An aspartate on a loop of the target, formate dehydrogenase subunit delta from Alteromonadales, marked the binding site. It lay in an acidic stretch between helices that offered leucine and alanine side chains to the binder, an antibody Fv.

Target sequence: MSGTQIKNLVSMLNQIANNNNYKKTDEETAKIVANHLQKFWAVSMRNKMTQYLAEDGPELTNVSKLALAQLK

Starting design: VH: EVQLVQSGAEVKKPGESLKISCKGSGYTYTLYLIGWVRQMPGKGLEWMGIIIPELSITRYSPSFQGQVTISADKSITTAYLQWSSLKASDTAMYYCARFTLLRGQDSIHWGQGTLVTVSS VL: DIVMTQTPLSSPVTLGQPASISCRSSQSLENSSNTHRLYWLQQRPGQPPRLLIYEASNRASGVPDRFSGSGAGTDFTLKISRVEAEDVGVYYCMQKLRMPKTFGGGTKVEIK

A model of the two together, with the target as the first chain:
């Protein structure tokens, strides 16, 4: 899967986090985002993001990183 | 404060197995990785690979893929580096290092090193 | 792999005089957030490495202000304004932009 696909997934993940952070802590937001990824993202998409995190995840926000760390 | 304590020095013969450890303490919550670094006698630093214990994800530098196993037991905050069959060329100092993955708190904590000597 | 090239290999200096270490990468270390994923480490004799500079120019906690980092893109410099006896050791640059992470070959700073 190409670097363009990774960039698109990163953008989507960060946007989900930004859309769910109103009056919430990073930990609260990360839980909401993790639940969204578990429910709506394919396993292959989630795996690409956790592997991107293992490569430092340079464009992920801290909330996005926390959400990825909570995936089962 | 975060500390990394590595297992003691090892003297081994070629063909023997070995598992060395890196135990973390200072229970500060954070998202982190543990990396292993080799330093051969009189030489520079080389990344061997990393593990993110929360995710059980490992990534190896290409020259170390298939040569070692990196693992962790997050219940005791310990990472491991393991050889199934040591070679004399594995004689080196081995460091573990802990990196936070969260932006704005970029810090690195190093273990004291484990000297591995492999000789006939 | 991103190749990191350090010069000089050895830097003998007189106490109190400056030292300058160069690190060049085979490709730009700037990420899409305009930060440079370049790090400087110090390894004193018989000790593990220690972080000196993160993201090209930021001193890590507890690092004296005589250490400074600069540079951008592919060319980076570590400067020690007044070398002290405790600064003896080997200095490494390291990149964290892409896996595998890679180090420069090291620069030995010693008192002449």
């Amino acid at each position: 899967m190409s670097g363009t696909q990774i960039k698109n997934l990163v953008s989507m993940l960060n946007q989900i986090a930004n859309n769910n952070n109103y009056k919430k802590t990073d930990e609260e937001t990360a839980k909401i985002v993790a639940n969204h990824l578990q429910k709506f993202w394919a396993v292959s998409m989630r795996n690409k993001m956790t592997q991107y995190l293992a490569e430092d995840g340079p464009e992920l926000t801290n909330v996005s990183k926390l959400a990825l760390a909570q995936l089962k | 404060e975060v500390q990394l304590v590595q297992s003691g020095a090892e003297v081994k013969k070629p063909g023997e197995s070995l598992k060395i450890s890196c135990k973390g303490s200072g229970y500060t919550y954070t998202l982190y990785l543990i990396g292993w670094v080799r330093q051969m006698p009189g030489k520079g630093l080389e990344w061997m690979g990393i593990i993110i214990p929360e995710l059980s994800i490992t990534r190896y530098s290409p020259s170390f893929q298939g040569q070692v196993t990196i693992s962790a037991d997050k219940s005791i905050t310990t990472a491991y580096l393991q050889w199934s069959s040591l070679k004399a060329s594995d004689t080196a100092m081995y460091y573990c290092a802990r990196f936070t993955l969260l932006r704005g708190q970029d810090s690195i904590h190093w273990g004291q090193g484990t000297l591995v000597t492999v000789s006939s | 792999d991103i190749v990191m090239t350090q010069t000089p290999l050895s830097s003998p200096v007189t106490l109190g005089q400056p030292a300058s270490i160069s690190c060049r990468s085979s490709q730009s270390l700037e990420n899409s957030s305009n930060t440079h994923r370049l790090y400087w480490l110090q390894q004193r004799p018989g000790q593990p490495p220690r972080l000196l500079i993160y993201e090209a120019s930021n001193r890590a906690s507890g690092v004296p202000d005589r250490f400074s980092g600069s540079g951008a893109g592919t060319d980076f410099t570590l400067k020690i304004s007044r070398v002290e006896a405790e600064d003896v050791g080997v200095y490494y640059c390291m990149q964290k932009l892409r896996m595998p992470k890679t180090f420069g070959g090291g620069t030995k700073v010693e008192i002449k």

All structures and binding effects described here were inferred by computation, and none was observed in an experiment. Antibody residues are marked HC (heavy chain) or LC (light chain) and numbered sequentially along each chain, while unmarked residues belong to the target. Each variant was made from, and compared with, the parent sequence, meaning the best design up to that point.

## Variant 1: HC R59K

HC R59K, in CDR-H2, left predicted affinity about the same. Lysine formed a salt bridge with Glu55 just as arginine had, suggesting that either positive side chain could serve here. The starting design remained the parent sequence.

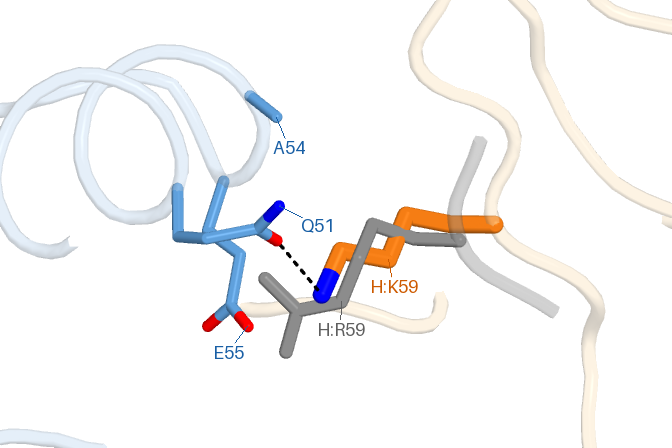
HC R59K, with the old side chain in gray, the new one in orange, and target residues Gln51, Ala54 and Glu55 in blue. Each close-up shows one of several predicted models, with close polar atoms joined by dashes; only those that persist from model to model count as bonds in the text.

## Variant 2: LC N31Y and LC K96R

Predicted affinity increased with LC N31Y and LC K96R. In CDR-L1, tyrosine rested against Pro58, which asparagine had only grazed. In CDR-L3, arginine turned a marginal contact with Asp56 into a salt bridge. LC Lys101 also paired with Asp56, while LC Ser32 lost its hydrogen bond to Glu59. Better cover for the proline or better charge pairing could explain the gain, and both mutations were carried forward.

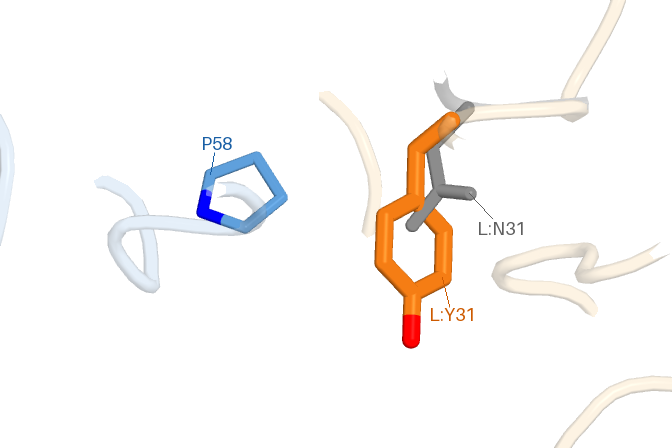
LC N31Y beside target Pro58.

## Variant 3: HC R59G and HC L102F

The variant carrying HC R59G and HC L102F scored below the parent sequence and was dropped. Glycine gave up arginine's packing and salt bridge with Glu55, and HC Leu55 lost contact with Thr50. In CDR-H3, phenylalanine met Asn62, Lys65 and Leu66 as leucine had. The missing arginine was the more visible change, but neither mutation was tested alone.

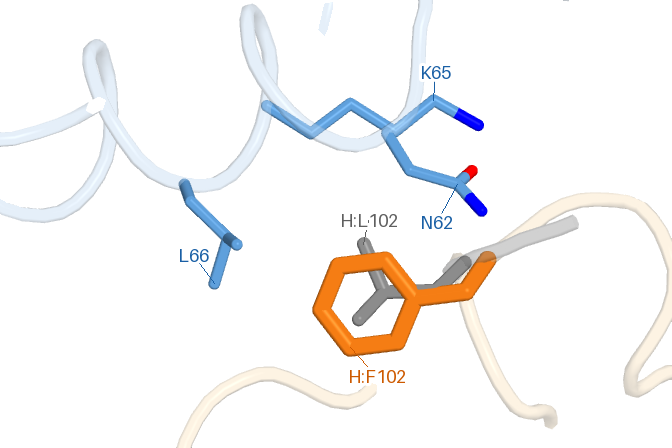
HC L102F with target Asn62, Lys65 and Leu66.

## Variant 4: HC I52F and HC L102D

HC I52F with HC L102D made the antibody less likely to bind, by the model. In CDR-H2, phenylalanine kept isoleucine's contact with Leu53 but lost Ala54. Aspartate held none of leucine's contacts with Asn62, Lys65 and Leu66.

The antibody also shifted on the target. LC Tyr31 reached Lys7 and Tyr52, while the CDR-H3 backbone hydrogen bonds to Asn62 and Lys65 disappeared, along with the salt bridge from LC Arg37 to Asp56. The bulky ring, the charge at a nonpolar contact, or both may have unseated it. Neither mutation was kept.

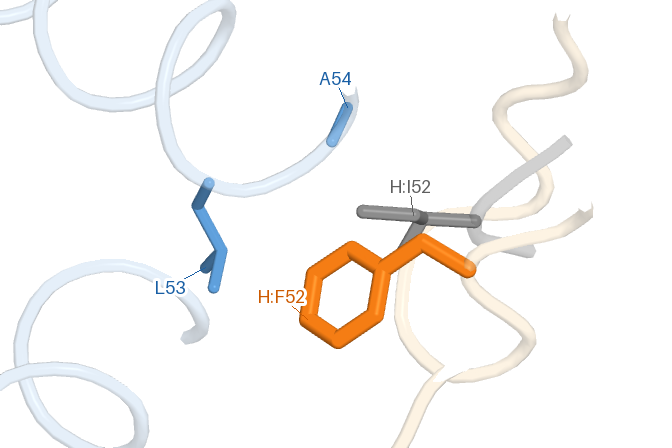
HC I52F next to target Leu53 and Ala54.

## Variant 5: LC Y31M

LC Y31M scored above the parent sequence and took its place. Methionine lay against Pro58 as tyrosine had, and neighboring LC Ser32 gained backbone and side-chain hydrogen bonds to Glu59. The slimmer, flexible side chain may have let CDR-L1 settle more comfortably, although HC Leu55 lost its packing with Thr50, as did HC Arg59 with Glu55.

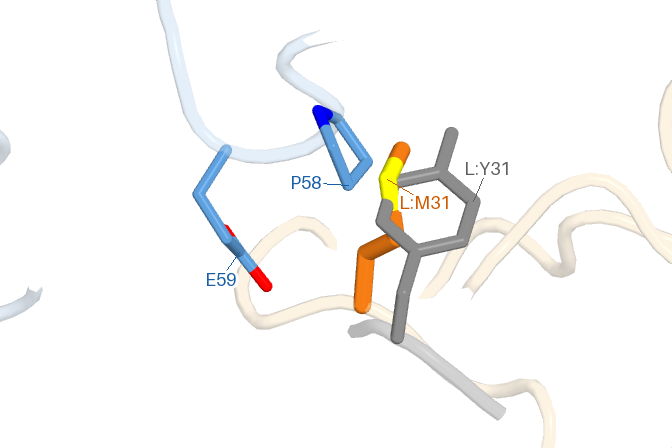
LC Y31M with target Pro58 and Glu59.

## Variant 6: HC L101D

Predicted affinity decreased sharply with HC L101D, which was discarded. This CDR-H3 leucine had nestled against Leu53 and Asp56, with a backbone hydrogen bond to Lys65. The variant could not be placed reliably on the target, so its contacts were unknown. Aspartate plausibly removed nonpolar surface while bringing a repelling charge near Asp56.

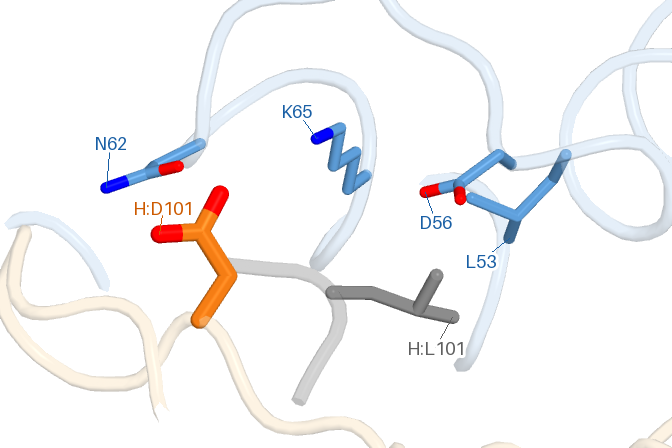
HC L101D laid onto the parent's pose, with target Leu53, Asp56, Asn62 and Lys65.

## Variant 7: LC R37Q

With LC R37Q in CDR-L1, the model judged binding less likely. Arginine had formed a salt bridge with Asp56, whereas neutral glutamine found no lasting partner. A new contact between LC Met31 and Glu59 apparently did not make up for the lost charge pair, and arginine stayed.

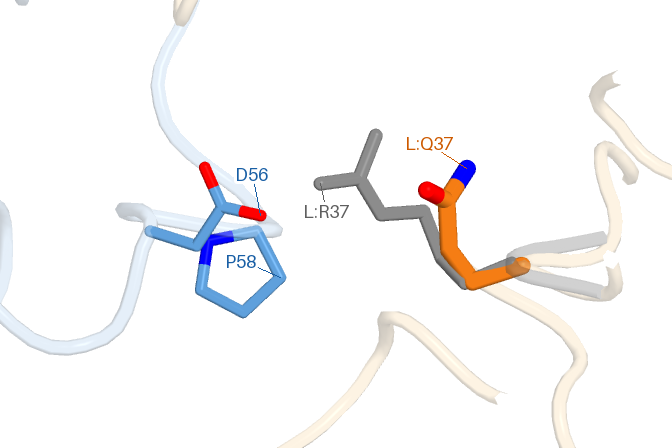
LC R37Q near target Asp56 and Pro58.

## Variant 8: HC L101A and LC R96K

Together, HC L101A and LC R96K decreased predicted affinity, and both were set aside. Alanine preserved the backbone hydrogen bond to Lys65 but no longer reached Leu53 or Asp56. Lysine kept the salt bridge to Asp56, and HC Leu55 regained Thr50. Lost leucine packing seemed the likelier cause, though a cost from the lysine could not be excluded.

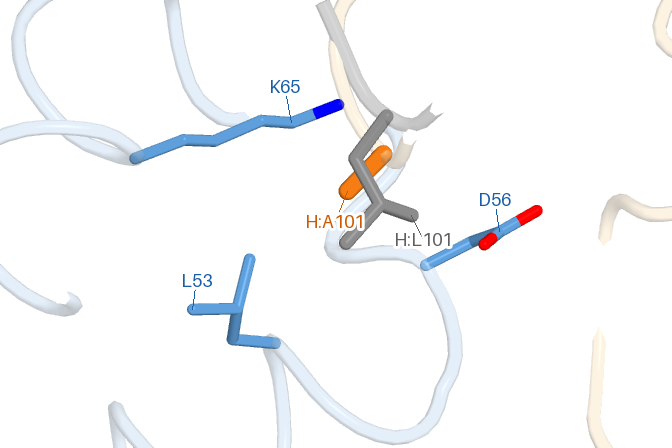
HC L101A with target Leu53, Asp56 and Lys65.

## Variant 9: HC L55Y and HC R59K

The CDR-H2 pair HC L55Y and HC R59K scored below the parent sequence and was not kept. Tyrosine traded leucine's packing with Ala69 for contact with Thr50 and hydrogen bonds to the backbone of Leu68 and Ala69. Arginine had leaned on Gln51 and Ala54 in this parent; lysine retained Ala54 and hydrogen-bonded to Gln51. These contacts did not clearly explain the decline.

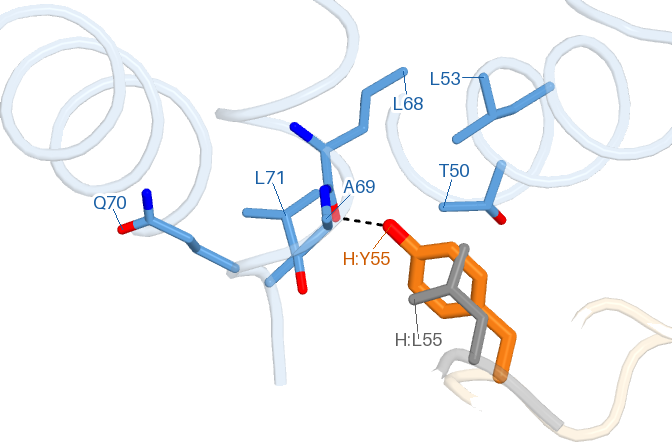
HC L55Y among target Thr50, Leu53, Leu68, Ala69, Gln70 and Leu71.

## Variant 10: HC I52L

HC I52L made binding more likely, by the model, and entered the parent sequence. Leucine touched Leu53 and Ala54 just as isoleucine had. Around it, HC Leu33 gained contact with Ala54 and Asp56, and HC Ile50 with Glu55. Moving the side chain's branch point away from the backbone may have let these neighbors fit more closely.

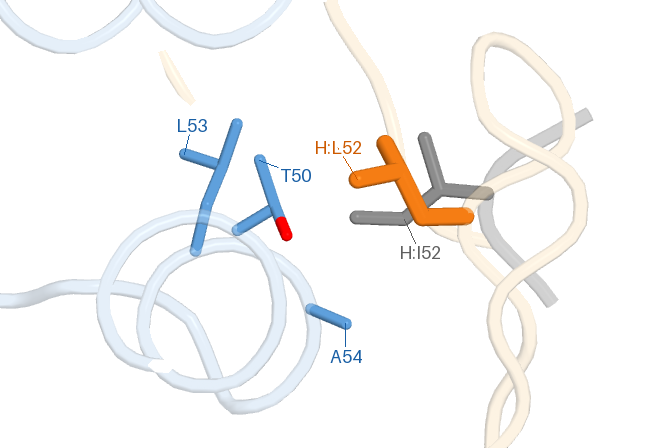
HC I52L with target Thr50, Leu53 and Ala54.

## Variant 11: HC L101E

HC L101E scored far below the parent sequence and was dropped. Glutamate lay along Lys65 and formed a salt bridge with it, but sat close to the negative charge of Asp56. Leucine's packing and backbone hydrogen bond were gone, HC Leu102 lost Leu66, and HC Ile50 lost Glu55. As with aspartate, repulsion and lost nonpolar contact probably dominated.

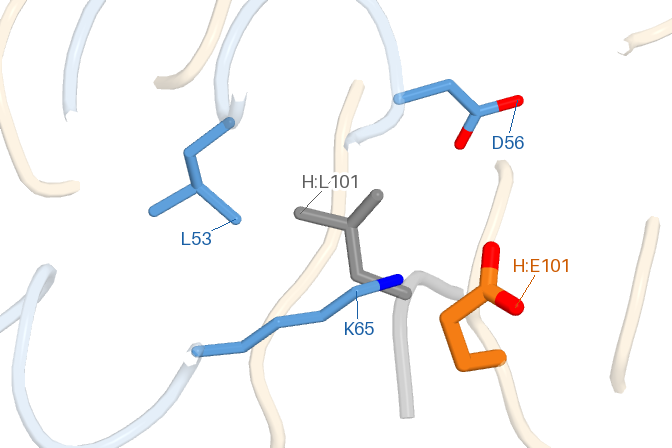
HC L101E beside target Leu53, Asp56 and Lys65.

## Variant 12: LC S32Y

Predicted affinity was essentially unchanged by LC S32Y, so serine was retained. Tyrosine replaced serine's hydrogen bonding to Glu59 with packing against that residue and a hydrogen bond to its backbone, while HC Ile50 lost Glu55. The different ways of holding Glu59 appeared roughly equivalent.

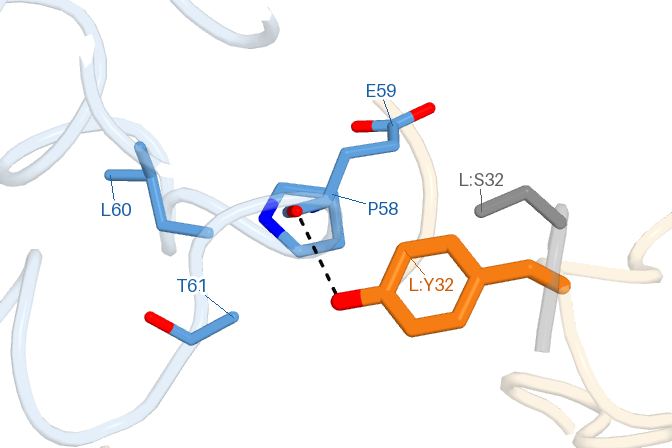
LC S32Y with target Pro58, Glu59, Leu60 and Thr61.

## Variant 13: LC M31Y and LC K101L

Combining LC M31Y with LC K101L decreased predicted affinity, and neither was adopted. Tyrosine still covered Pro58, but leucine in CDR-L3 lost lysine's salt bridge to Asp56 and made no stable contact. HC Arg103 gained hydrogen bonds to the backbone of Pro58 and Leu60 while nearing the like charge of Lys65, and HC Ile50 lost Glu55. Methionine had already scored above tyrosine in variant 5, so the broken salt bridge could not be assigned the whole cost.

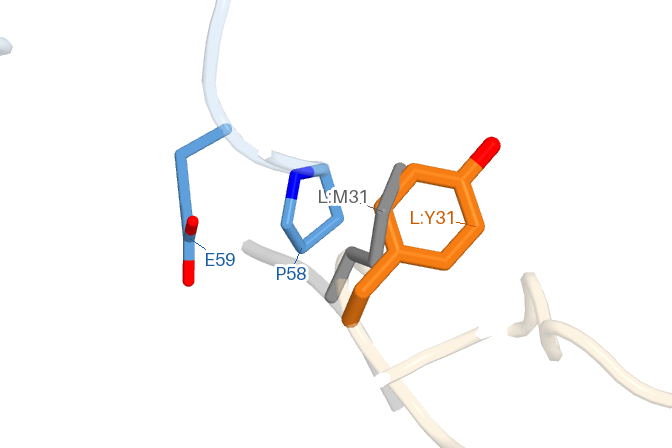
LC M31Y near target Pro58 and Glu59.

## Variant 14: HC L31D

By the model, HC L31D was far less likely to bind, and it was discarded. This CDR-H1 leucine had spanned Leu53, Lys65 and Ala69. Aspartate engaged none of them, not even the oppositely charged lysine, and HC Ile50 lost Glu55. The patch seemed to need a nonpolar side chain, with Lys65 probably offering its hydrocarbon stem.

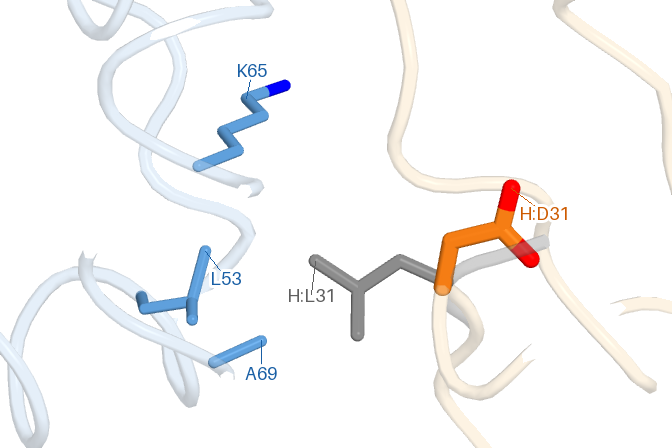
HC L31D with target Leu53, Lys65 and Ala69.

## Variant 15: HC R103Q

HC R103Q, in CDR-H3, scored about level with the parent sequence, which stayed as it was. Glutamine lost arginine's packing against Asn62 but kept the backbone hydrogen bond to it, suggesting that the arginine side chain added little.

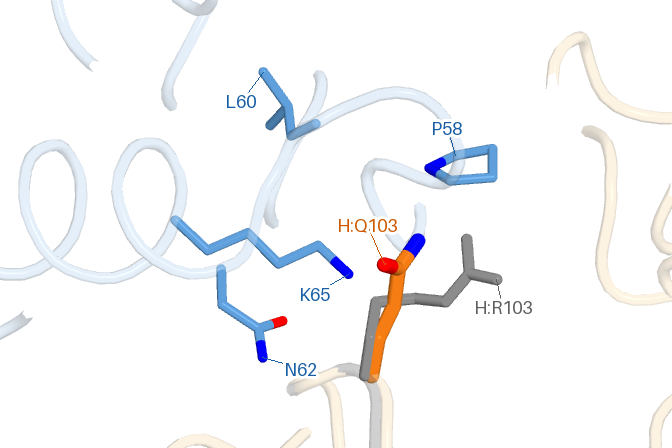
HC R103Q among target Pro58, Leu60, Asn62 and Lys65.

## The final design

The best design was variant 10, carrying HC I52L, LC N31M (by way of tyrosine) and LC K96R. It scored far above the starting design, and its interface was predicted with confidence.

Final sequence: VH: EVQLVQSGAEVKKPGESLKISCKGSGYTYTLYLIGWVRQMPGKGLEWMGIILPELSITRYSPSFQGQVTISADKSITTAYLQWSSLKASDTAMYYCARFTLLRGQDSIHWGQGTLVTVSS VL: DIVMTQTPLSSPVTLGQPASISCRSSQSLEMSSNTHRLYWLQQRPGQPPRLLIYEASNRASGVPDRFSGSGAGTDFTLKISRVEAEDVGVYYCMQRLRMPKTFGGGTKVEIK

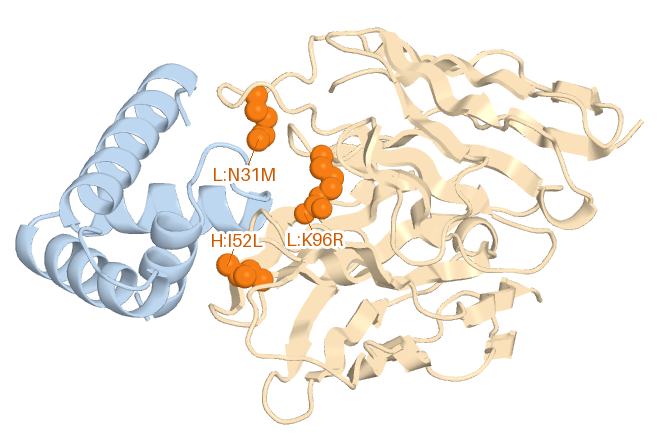
The whole final complex, with the target in pale blue, the antibody in pale orange, and side chains that differ from the start as orange spheres.

## What the predictions favored

On the target's helices, the predictions favored aliphatic side chains. HC Leu31, HC Leu52 and HC Leu101 gathered around Leu53, flanked by HC Leu55 at Thr50 and Ala69 and by HC Leu102 at Leu66. Shape mattered too, since leucine scored above isoleucine at HC position 52.

On the acidic stretch, they favored positive charge, with LC Arg37, LC Arg96 and LC Lys101 around Asp56 and a basic residue at HC position 59 for Glu55. Of these, only LC Arg37 had its charge removed in isolation. Methionine at LC position 31 suited Pro58, serine or tyrosine at LC position 32 suited Glu59, and HC position 103 accepted arginine or glutamine.

The clearest things to avoid were acidic residues at HC positions 31 and 101, even with Lys65 nearby. Aromatics at HC positions 52, 55 and 102, alanine at HC position 101 and aspartate at HC position 102 also accompanied lower predicted affinity, but only in paired mutations, which left their individual costs uncertain.